A glutamate in a helix just beyond a strand was the most distinctive residue of this site on an N-acetyltransferase from Bacillota. Next to it ran a loop rich in glycine and glutamine, and further helices completed the surface facing the binder, an antibody Fv. Every structure here was computed, and each verdict on binding came from scoring a predicted interface, with nothing measured.

Target sequence: MEFIHEENRVYIKDEQGELLAEITFPKETDHVCIDHTWVSEKLQGQGIASKLVQEVLKQCKAENLKIRATCSYAKTWFEKHPKEQNWYL

Starting Fv: VH: EVQLVESGGGLVQPKGSLKLSCAASGFTFSDYSMNWVRQAPGKGLEWVARILSKKHSYATYYADSVKDRFTISRDDSQSMLYLQMNNLKTEDTAMYYCVRKNKGTGYYDYENYFEYWGQGTLVTVSA VL: DIQMTQSTSSLSASLGDRVTISCRASQDIDFMLNWYQQKPDGTVKVLIYYADSLHSGVPSRFSGSGSGTDYSLTISNLEQEDIATYFCQQYLSYGWTFGGGTKLEIK

In silico complex, binder last:
């Protein structure tokens, strides 16, 4: 299963081009904001939402950008991963 | 009130076939993915099969232990879930539960649990 | 498949006790763990999802904790109605495997 990366979006499509999962993280002045995380029921129980946040984190670390979130999944994710808190606003 | 009532269990010989049914009521059946979970006597629980709603084209998923032998299906007009079991083995002996997964809230990895369970129907595979 | 191990298959405790039931995954499951209660009559209910989130209507004496590969269910102030078998379940990976269960009995 392959993540497709755009500047402020990471997503997955199936072989028919149907969207299966996505995360969006618009850039604000000196950070990004994760504002949407979605995983299709077809991918349930495969850890995809967590992997999406990790992909954003990888990209932000490479660009030296901090992360905030309005999406409740992403907020909960950072609460449960304290070793990544220095990247989270 | 949510109700799930299984039927069709019984005694069957190895290599035989059996079809289980589950009558659902008290909720909009067509909105939910549905599952079968089994429990061998004196053992733990094992997920068997899942069928998604019409929105997801009734996609089906199977445990490796039953793949190619079992077929899950549903009839939304009658609010019925089915499990066709072919080429049965003694290790398929179990109580079979009809199970409704929680309705997704957009956080499928966050909330993915078996919310409502029927009382079960017993399948015994014995020579 | 991710294997889930509940090393204690049977546990006895007194009313009012604090009881902890352990569950270990064969790999890091990133909090994607549920706890279920199976009563002696066979009735099954979900208690905890996402390692530590209490399902609606479940008494607050139940709590979940843990991370990585090691998780626990705690029952404070044990009551007679808590006699049951408790199962953990991972949902990180396809297969959604359950632990073998821990049967809780009152002394």
């Amino acid at each position: 299963m392959e993540f497709i990366h755009e500047e402020n979006r990471v997503y997955i499509k199936d072989e028919q081009g149907e969207l299966l999962a996505e995360i969006t993280f618009p850039k604000e002045t000196d950070h990004v904001c994760i504002d949407h995380t979605w995983v299709s029921e077809k991918l349930q129980g495969q850890g995809i939402a967590s992997k999406l946040v990790q992909e954003v984190l990888k990209q932000c670390k490479a660009e030296n950008l901090k992360i905030r979130a309005t999406c409740s999944y992403a907020k909960t994710w950072f609460e449960k991963h304290p070793k990544e808190q220095n990247w989270y606003l | 009130e949510v109700q799930l009532v299984e039927s069709g269990g019984g005694l069957v010989q190895p290599k035989g076939s059996l079809k289980l049914s589950c009558a659902a009521s008290g909720f909009t059946f067509s909105d939910y993915s549905m599952n079968w979970v089994r429990q061998a006597p004196g053992k733990g629980l094992e997920w068997v099969a899942r069928i998604l709603s019409k929105k997801h084209s009734y996609a089906t998923y199977y445990a490796d232990s039953v793949k190619d032998r079992f077929t899950i299906s549903r009839d939304d007009s009658q609010s019925m879930l089915y499990l066709q079991m072919n080429n049965l083995k003694t290790e398929d002996t179990a109580m079979y539960y009809c199970v409704r997964k929680n309705k997704g809230t957009g956080y499928y990895d966050y909330e993915n649990y078996f919310e409502y369970w029927g009382q079960g129907t017993l399948v015994t595979v014995s020579a | 498949d991710i294997q889930m191990t509940q090393s204690t298959s049977s546990l006895s405790a007194s009313l009012g006790d604090r009881v902890t039931i352990s569950c270990r995954a064969s790999q890091d499951i990133d909090f994607m763990l549920n706890w279920y209660q199976q009563k002696p009559d066979g009735t099954v209910k979900v208690l905890i999802y996402y390692a530590d989130s209490l399902h609606s209507g479940v008494p607050s004496r139940f709590s979940g904790s843990g991370s990585g590969t090691d998780y626990s269910l705690t029952i404070s102030n044990l009551e007679q109605e808590d006699i049951a078998t408790y199962f953990c379940q991972q949902y990180l990976s396809y297969g959604w495997t359950f632990g073998g269960g821990t049967k809780l009995e009152i002394k």

Binder residues carry H: or L: for the heavy or light chain, target residues have no prefix, and numbering is sequential along each chain.

In the starting model, H:Ser33, H:Leu52 and H:His56 gathered around that glutamate, Glu41. From CDR-H3, H:Lys101 hydrogen-bonded to Gln44, H:Asp109 bonded to the backbone from Gly47 to Ala49, and H:Tyr110 leaned on Tyr73. CDR-L3 met the backbone of Gly45 and Gly47, while the other light-chain loops reached Lys80 and His81.

The first candidate combined H:H56D and H:G104Y. In CDR-H2, the histidine had hydrogen-bonded to Glu41 and rested against Lys42, while the CDR-H3 glycine had no lasting contact. The pair was predicted to boost binding and became the running best. H:Tyr104 bonded to the Val39 backbone and lay across Ser40, Glu41 and Gln44, and H:Lys101 gained a salt bridge to Glu41. These gains may have outweighed placing H:Asp56 near a like charge, though neither replacement could be credited alone.

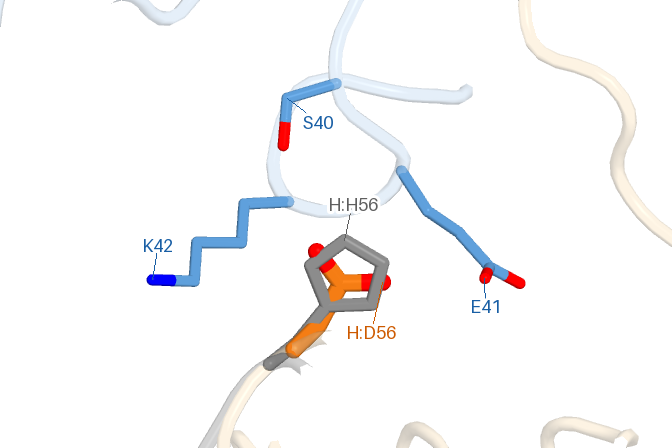
H:H56D beside Ser40, Glu41 and Lys42, with the old side chain gray, the new one orange and target residues blue. Dashes in these pictures mark polar contacts in a single prediction; a bond that most other predictions lack is treated as absent in the text.

Next came H:N112V, at a CDR-H3 asparagine that sat against Gln44. This candidate was predicted to bind better and was carried forward. Valine kept that contact and H:Tyr104 gained a hydrogen bond to Trp38, although L:Tyr94 lost its backbone bond to Gly45. The branched side chain may have steadied the loop.

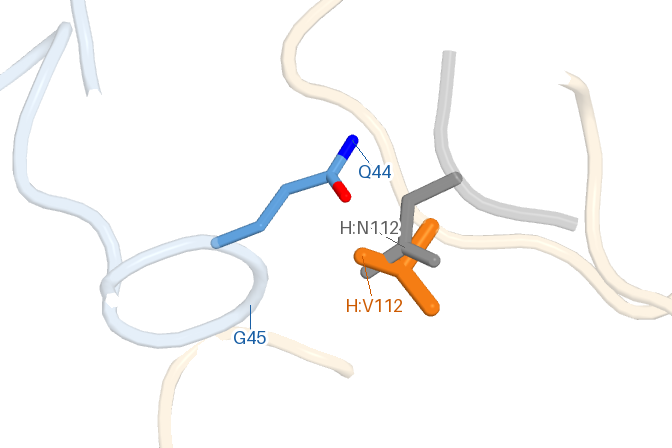
H:N112V beside Gln44 and Gly45.

H:Y108Q, L:M32D and L:L92N arrived together. The CDR-H3 tyrosine had only grazed Ser72 and Tyr73, the CDR-L1 methionine had touched Gly47, and the CDR-L3 leucine had shared a backbone hydrogen bond with that glycine. Predicted to boost binding, all three entered the running best. H:Gln108 met Cys71 and bonded to both the side chain and backbone of Ser72, L:Asp32 drew away from Gly47, and L:Asn92 kept the backbone bond. An amide plausibly suited the polar serine, but its contribution was not isolated.

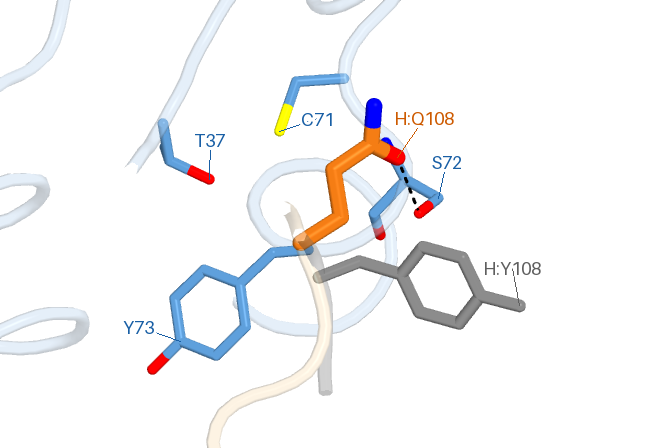
H:Y108Q among Thr37, Cys71, Ser72 and Tyr73.

The fourth candidate carried H:G106S, H:Y110R and L:F31E. The glycine's backbone had bonded to Trp38, and the phenylalanine had covered Lys80 and His81. By now H:Tyr110 bonded to the backbone of Thr37 and Trp38 and nestled against Val39, Ala49 and Tyr73. The set was predicted to diminish binding and was dropped. Arginine retained only Tyr73, and the other new residues scarcely reached the target. Lost aromatic packing was a likely cause, though serine might also have disturbed the loop.

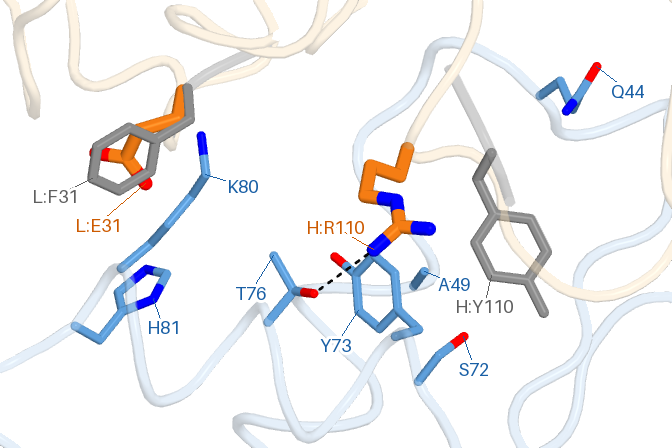
H:Y110R and L:F31E, with Ala49, Tyr73, Lys80 and His81.

H:Y104R was paired with L:S93D. The tyrosine had bonded to Trp38 and Val39 while covering Ser40, Glu41 and Gln44; the CDR-L3 serine had brushed Gly45 and Gln46. The result was predicted to bind worse. Arginine held only the Val39 backbone bond, the aspartate stayed peripheral, and a salt bridge from H:Lys55 to Glu41 disappeared. Another positive charge may have fitted poorly among the binder lysines around Glu41.

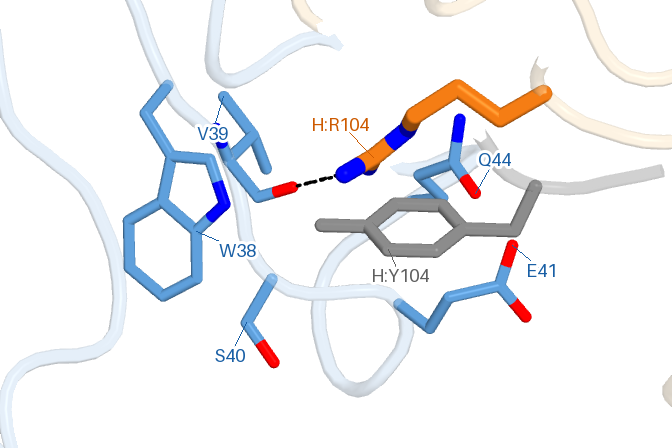
H:Y104R against Trp38, Val39, Glu41 and Gln44.

H:Y104G and H:Q108Y restored two starting residues, removing that same tyrosine and the glutamine bonded to Ser72. Predicted binding hardly moved, and the running best stood. H:Tyr108 settled against His36 and Cys71, while H:Gly106 formed a backbone bond with Val39. The loop apparently found substitutes, so neither removed side chain seemed essential.

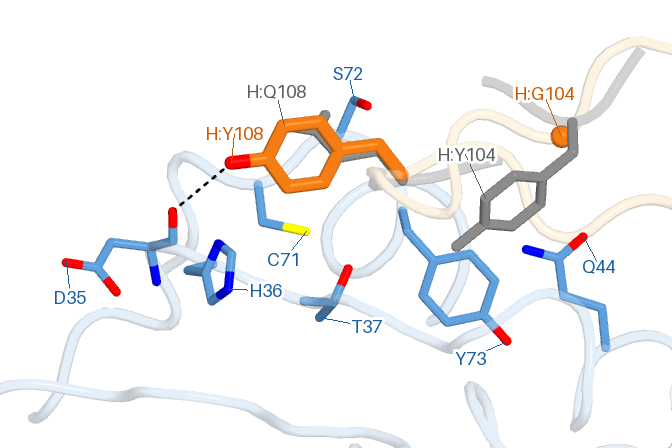
H:Q108Y and H:Y104G, with His36, Gln44, Cys71 and Ser72.

H:Y107M changed a CDR-H3 residue with no persistent target contact. It was predicted to leave binding about the same. Methionine found no partner either, suggesting that this position lay outside the working interface.

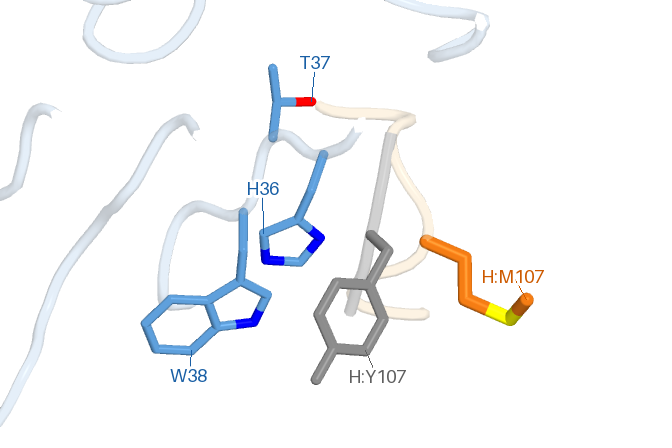
H:Y107M, with His36, Thr37 and Trp38.

H:Y104G was then tried alone, taking away the ring that stretched from Trp38 to Gln44. The candidate was predicted to bind about as well as the running best. Glycine only skimmed Gln44, while H:Lys101 gained packing against Glu41. That may have compensated, but the tyrosine's broad footprint evidently overstated its importance.

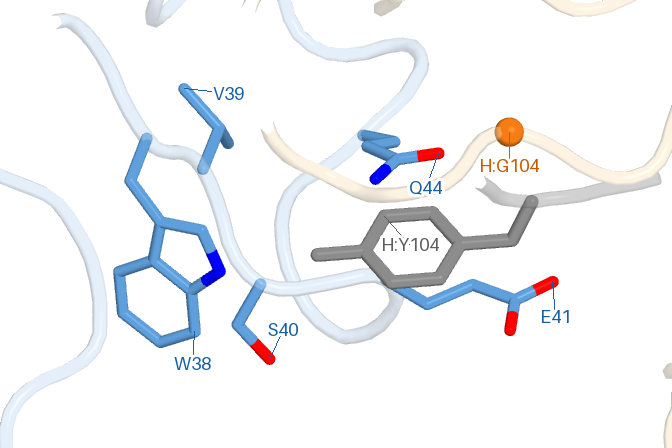
H:Y104G beside Trp38, Val39, Glu41 and Gln44.

In CDR-L3, L:Y91H replaced a ring resting on Gly45. No real change in binding was predicted. Histidine made only glancing contact, and H:Tyr110 lost Thr37 and Val39, but H:Gly106 and H:Asp109 picked up Val39, perhaps balancing the losses.

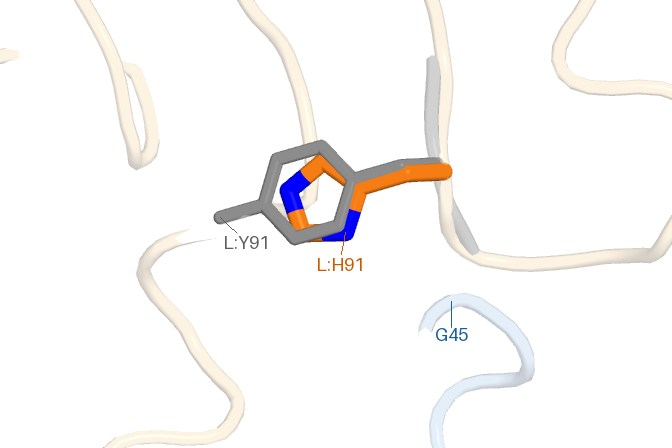
L:Y91H next to Gly45.

The tenth candidate joined H:S33Y, H:D56H and H:Y107D. The CDR-H1 serine had bonded to Glu41, the aspartate had touched Lys42 close to Glu41, and the tyrosine had lacked a steady partner. Predicted binding stayed level. H:Tyr33 bonded to the backbone of Glu41 and Lys42, histidine kept Lys42, and H:Asp107 grazed Thr37. With the H:Leu52 packing and H:Lys55 salt bridge gone, this looked like an even trade.

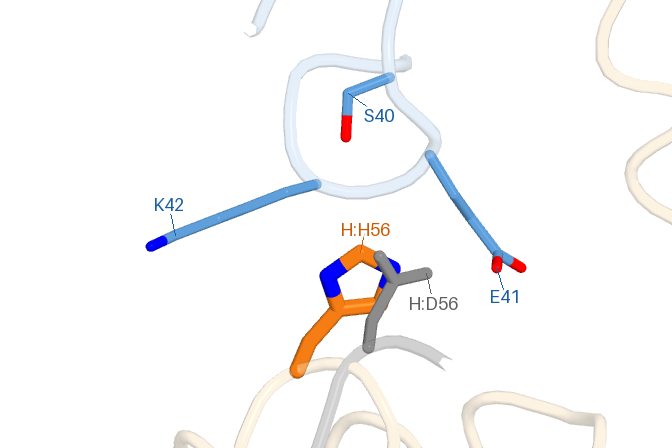
H:D56H near Ser40, Glu41 and Lys42.

H:Y104K came with L:D30E and L:Y50Q. H:Tyr104 had spanned Trp38 to Gln44, the CDR-L1 aspartate had bonded to Ser50 and His81, and the CDR-L2 tyrosine had held Lys80. Together they were predicted to diminish binding. Lysine kept only the Val39 backbone bond, glutamate kept only Ser50, and glutamine nearly let go of Lys80. Since glycine had been tolerated in place of H:Tyr104, the added positive charge or the light-chain losses were likelier causes than that missing ring.

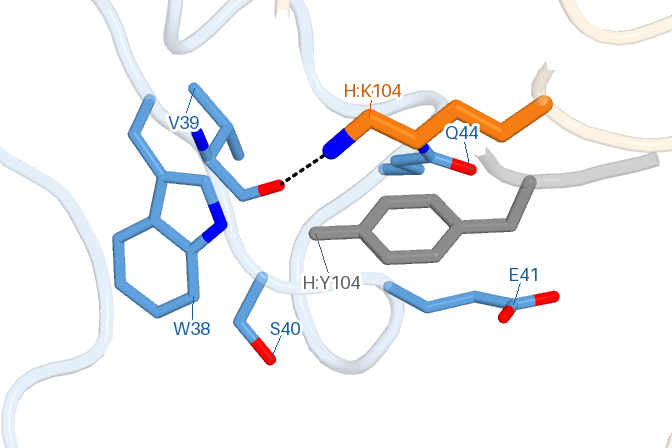
H:Y104K facing Trp38, Val39, Glu41 and Gln44.

H:D56G removed the aspartate that lay against Lys42 and near the charge of Glu41. Binding was predicted to be essentially unchanged. The glycine backbone and H:Ser53 now bonded to Glu41, while H:Ser33, H:Lys55 and H:Lys101 lost their bonds to it. New hydrogen bonds and relief from repulsion may have offset the lost salt bridges.

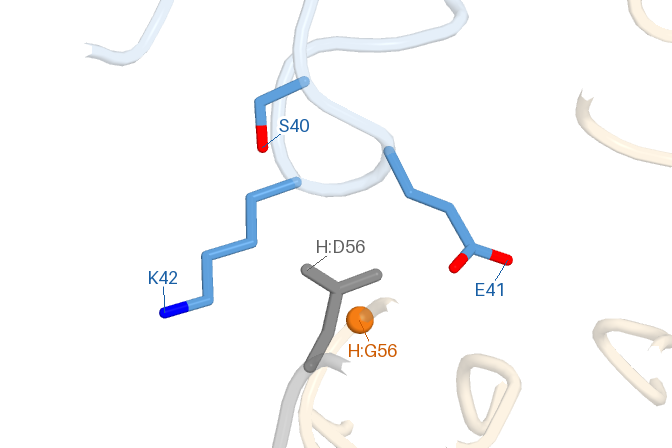
H:D56G beside Ser40, Glu41 and Lys42.

L:Y50H and L:S93E altered the tyrosine on Lys80 and the serine at the edge of Gly45 and Gln46. The pair was predicted to bind much like the running best. Histidine preserved both the packing and the backbone bond to Lys80, and glutamate remained marginal. A smaller ring seemed sufficient against that lysine.

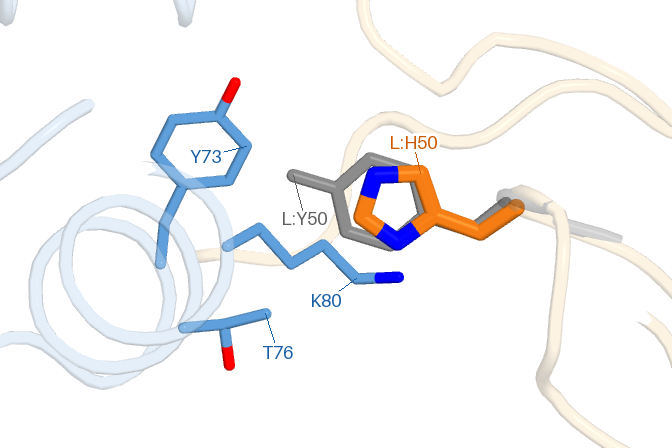
L:Y50H with Tyr73, Thr76 and Lys80.

H:S33A deleted the hydroxyl that bonded to Glu41. This made little difference to predicted binding. Alanine hardly reached the glutamate, whose remaining partners probably made the bond dispensable.

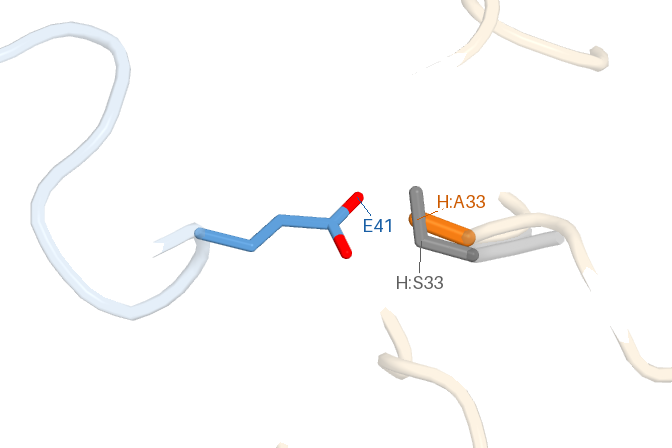
H:S33A next to Glu41.

Another candidate coupled H:D56H, at the aspartate by Glu41 and Lys42, with L:F31Y, at the ring over Lys80 and His81. It was predicted to bind neither better nor worse. Histidine rested on Glu41 and Lys42 as the H:Lys55 salt bridge vanished, and tyrosine kept the ring contacts while adding a bond to the Lys80 backbone. Preserved packing may have mattered more than these polar exchanges.

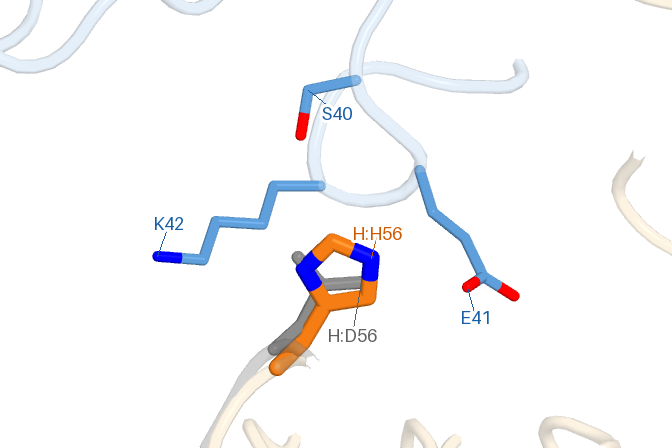
H:D56H alongside Ser40, Glu41 and Lys42.

H:L52K and L:Y91F replaced the CDR-H2 leucine lying against Glu41 and Lys42 and the tyrosine on Gly45. This candidate was predicted to bind far worse. Phenylalanine kept Gly45. The new lysine bonded to the Glu41 backbone but left Lys42, as did H:Asp56, and H:Ser33 and H:Lys55 lost their bonds to Glu41. Suspicion fell on crowding a positive charge in near Lys42, although that replacement was never tested alone.

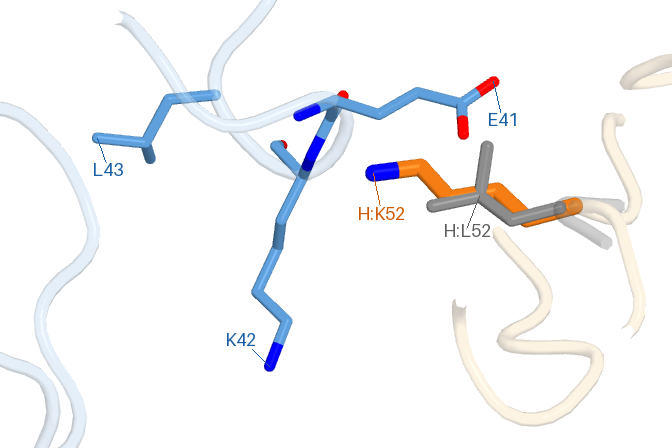
H:L52K against Glu41, Lys42 and Leu43.

H:D56H was also combined with H:Y104D, changing the aspartate on Lys42 and the tyrosine across Ser40, Glu41 and Gln44. Predicted binding was again about the same. Histidine touched Glu41 and Lys42, while H:Asp104 sat near Glu41 and took over the Gln44 hydrogen bond from H:Lys101. Nearby binder lysines may have made an acid easier to accommodate here than a base.

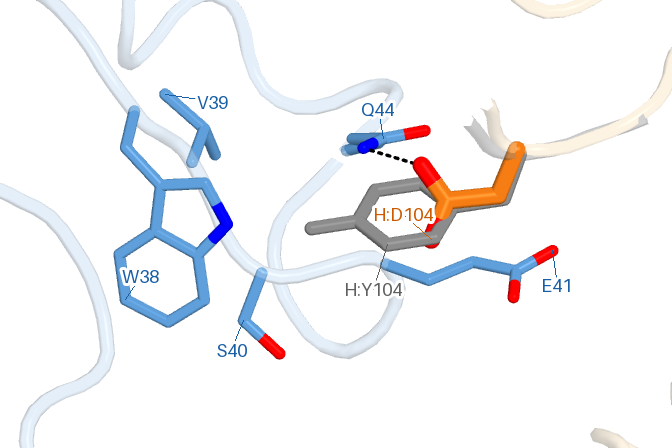
H:Y104D beside Trp38, Val39, Glu41 and Gln44.

The overall best was the third candidate, carrying H:H56D, H:G104Y, H:Y108Q, H:N112V, L:M32D and L:L92N. It was predicted to bind far better than the start, with a confidently modelled interface.

Final Fv: VH: EVQLVESGGGLVQPKGSLKLSCAASGFTFSDYSMNWVRQAPGKGLEWVARILSKKDSYATYYADSVKDRFTISRDDSQSMLYLQMNNLKTEDTAMYYCVRKNKYTGYQDYEVYFEYWGQGTLVTVSA VL: DIQMTQSTSSLSASLGDRVTISCRASQDIDFDLNWYQQKPDGTVKVLIYYADSLHSGVPSRFSGSGSGTDYSLTISNLEQEDIATYFCQQYNSYGWTFGGGTKLEIK

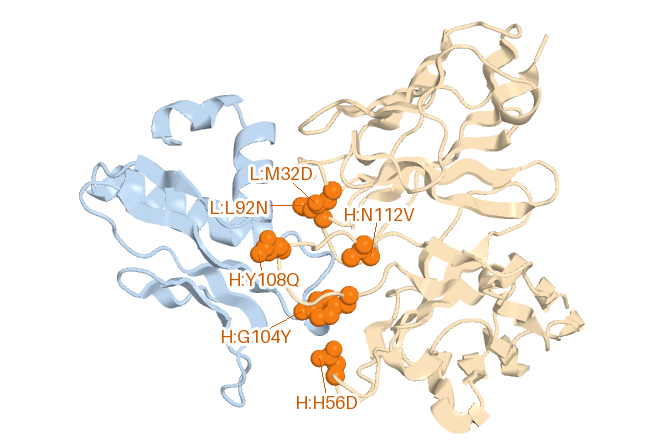
The whole final complex, with the target pale blue, the binder pale orange and side chains that differ from the start as orange spheres.

Around Glu41 and Lys42, the predictions favored nonpolar packing from H:Leu52, with H:Lys55 and H:Lys101 supplying countercharge. Along CDR-H3 they favored the aromatic H:Tyr110 between the strand and Tyr73, the small H:Gly106 by Trp38, and H:Val112 on Gln44, the only gain traced to a single replacement. In the light chain, they favored rings at L:31 and L:50 against Lys80, flanked by the acidic L:Asp30 and L:Asp52. L:Asn92 and L:Trp96 hydrogen-bonded to the backbone of the glycine-rich loop, though L:Trp96 and L:Asp52 were never varied.

Positions H:33, H:56, H:107, H:108 and L:91 tolerated alternatives, and H:104 accepted tyrosine, glycine or aspartate. The predictions disfavored candidates that added positive charge at H:52, H:104 or H:110, or stripped the rings from Lys80 and His81, although each of those warnings came from replacements made in combination.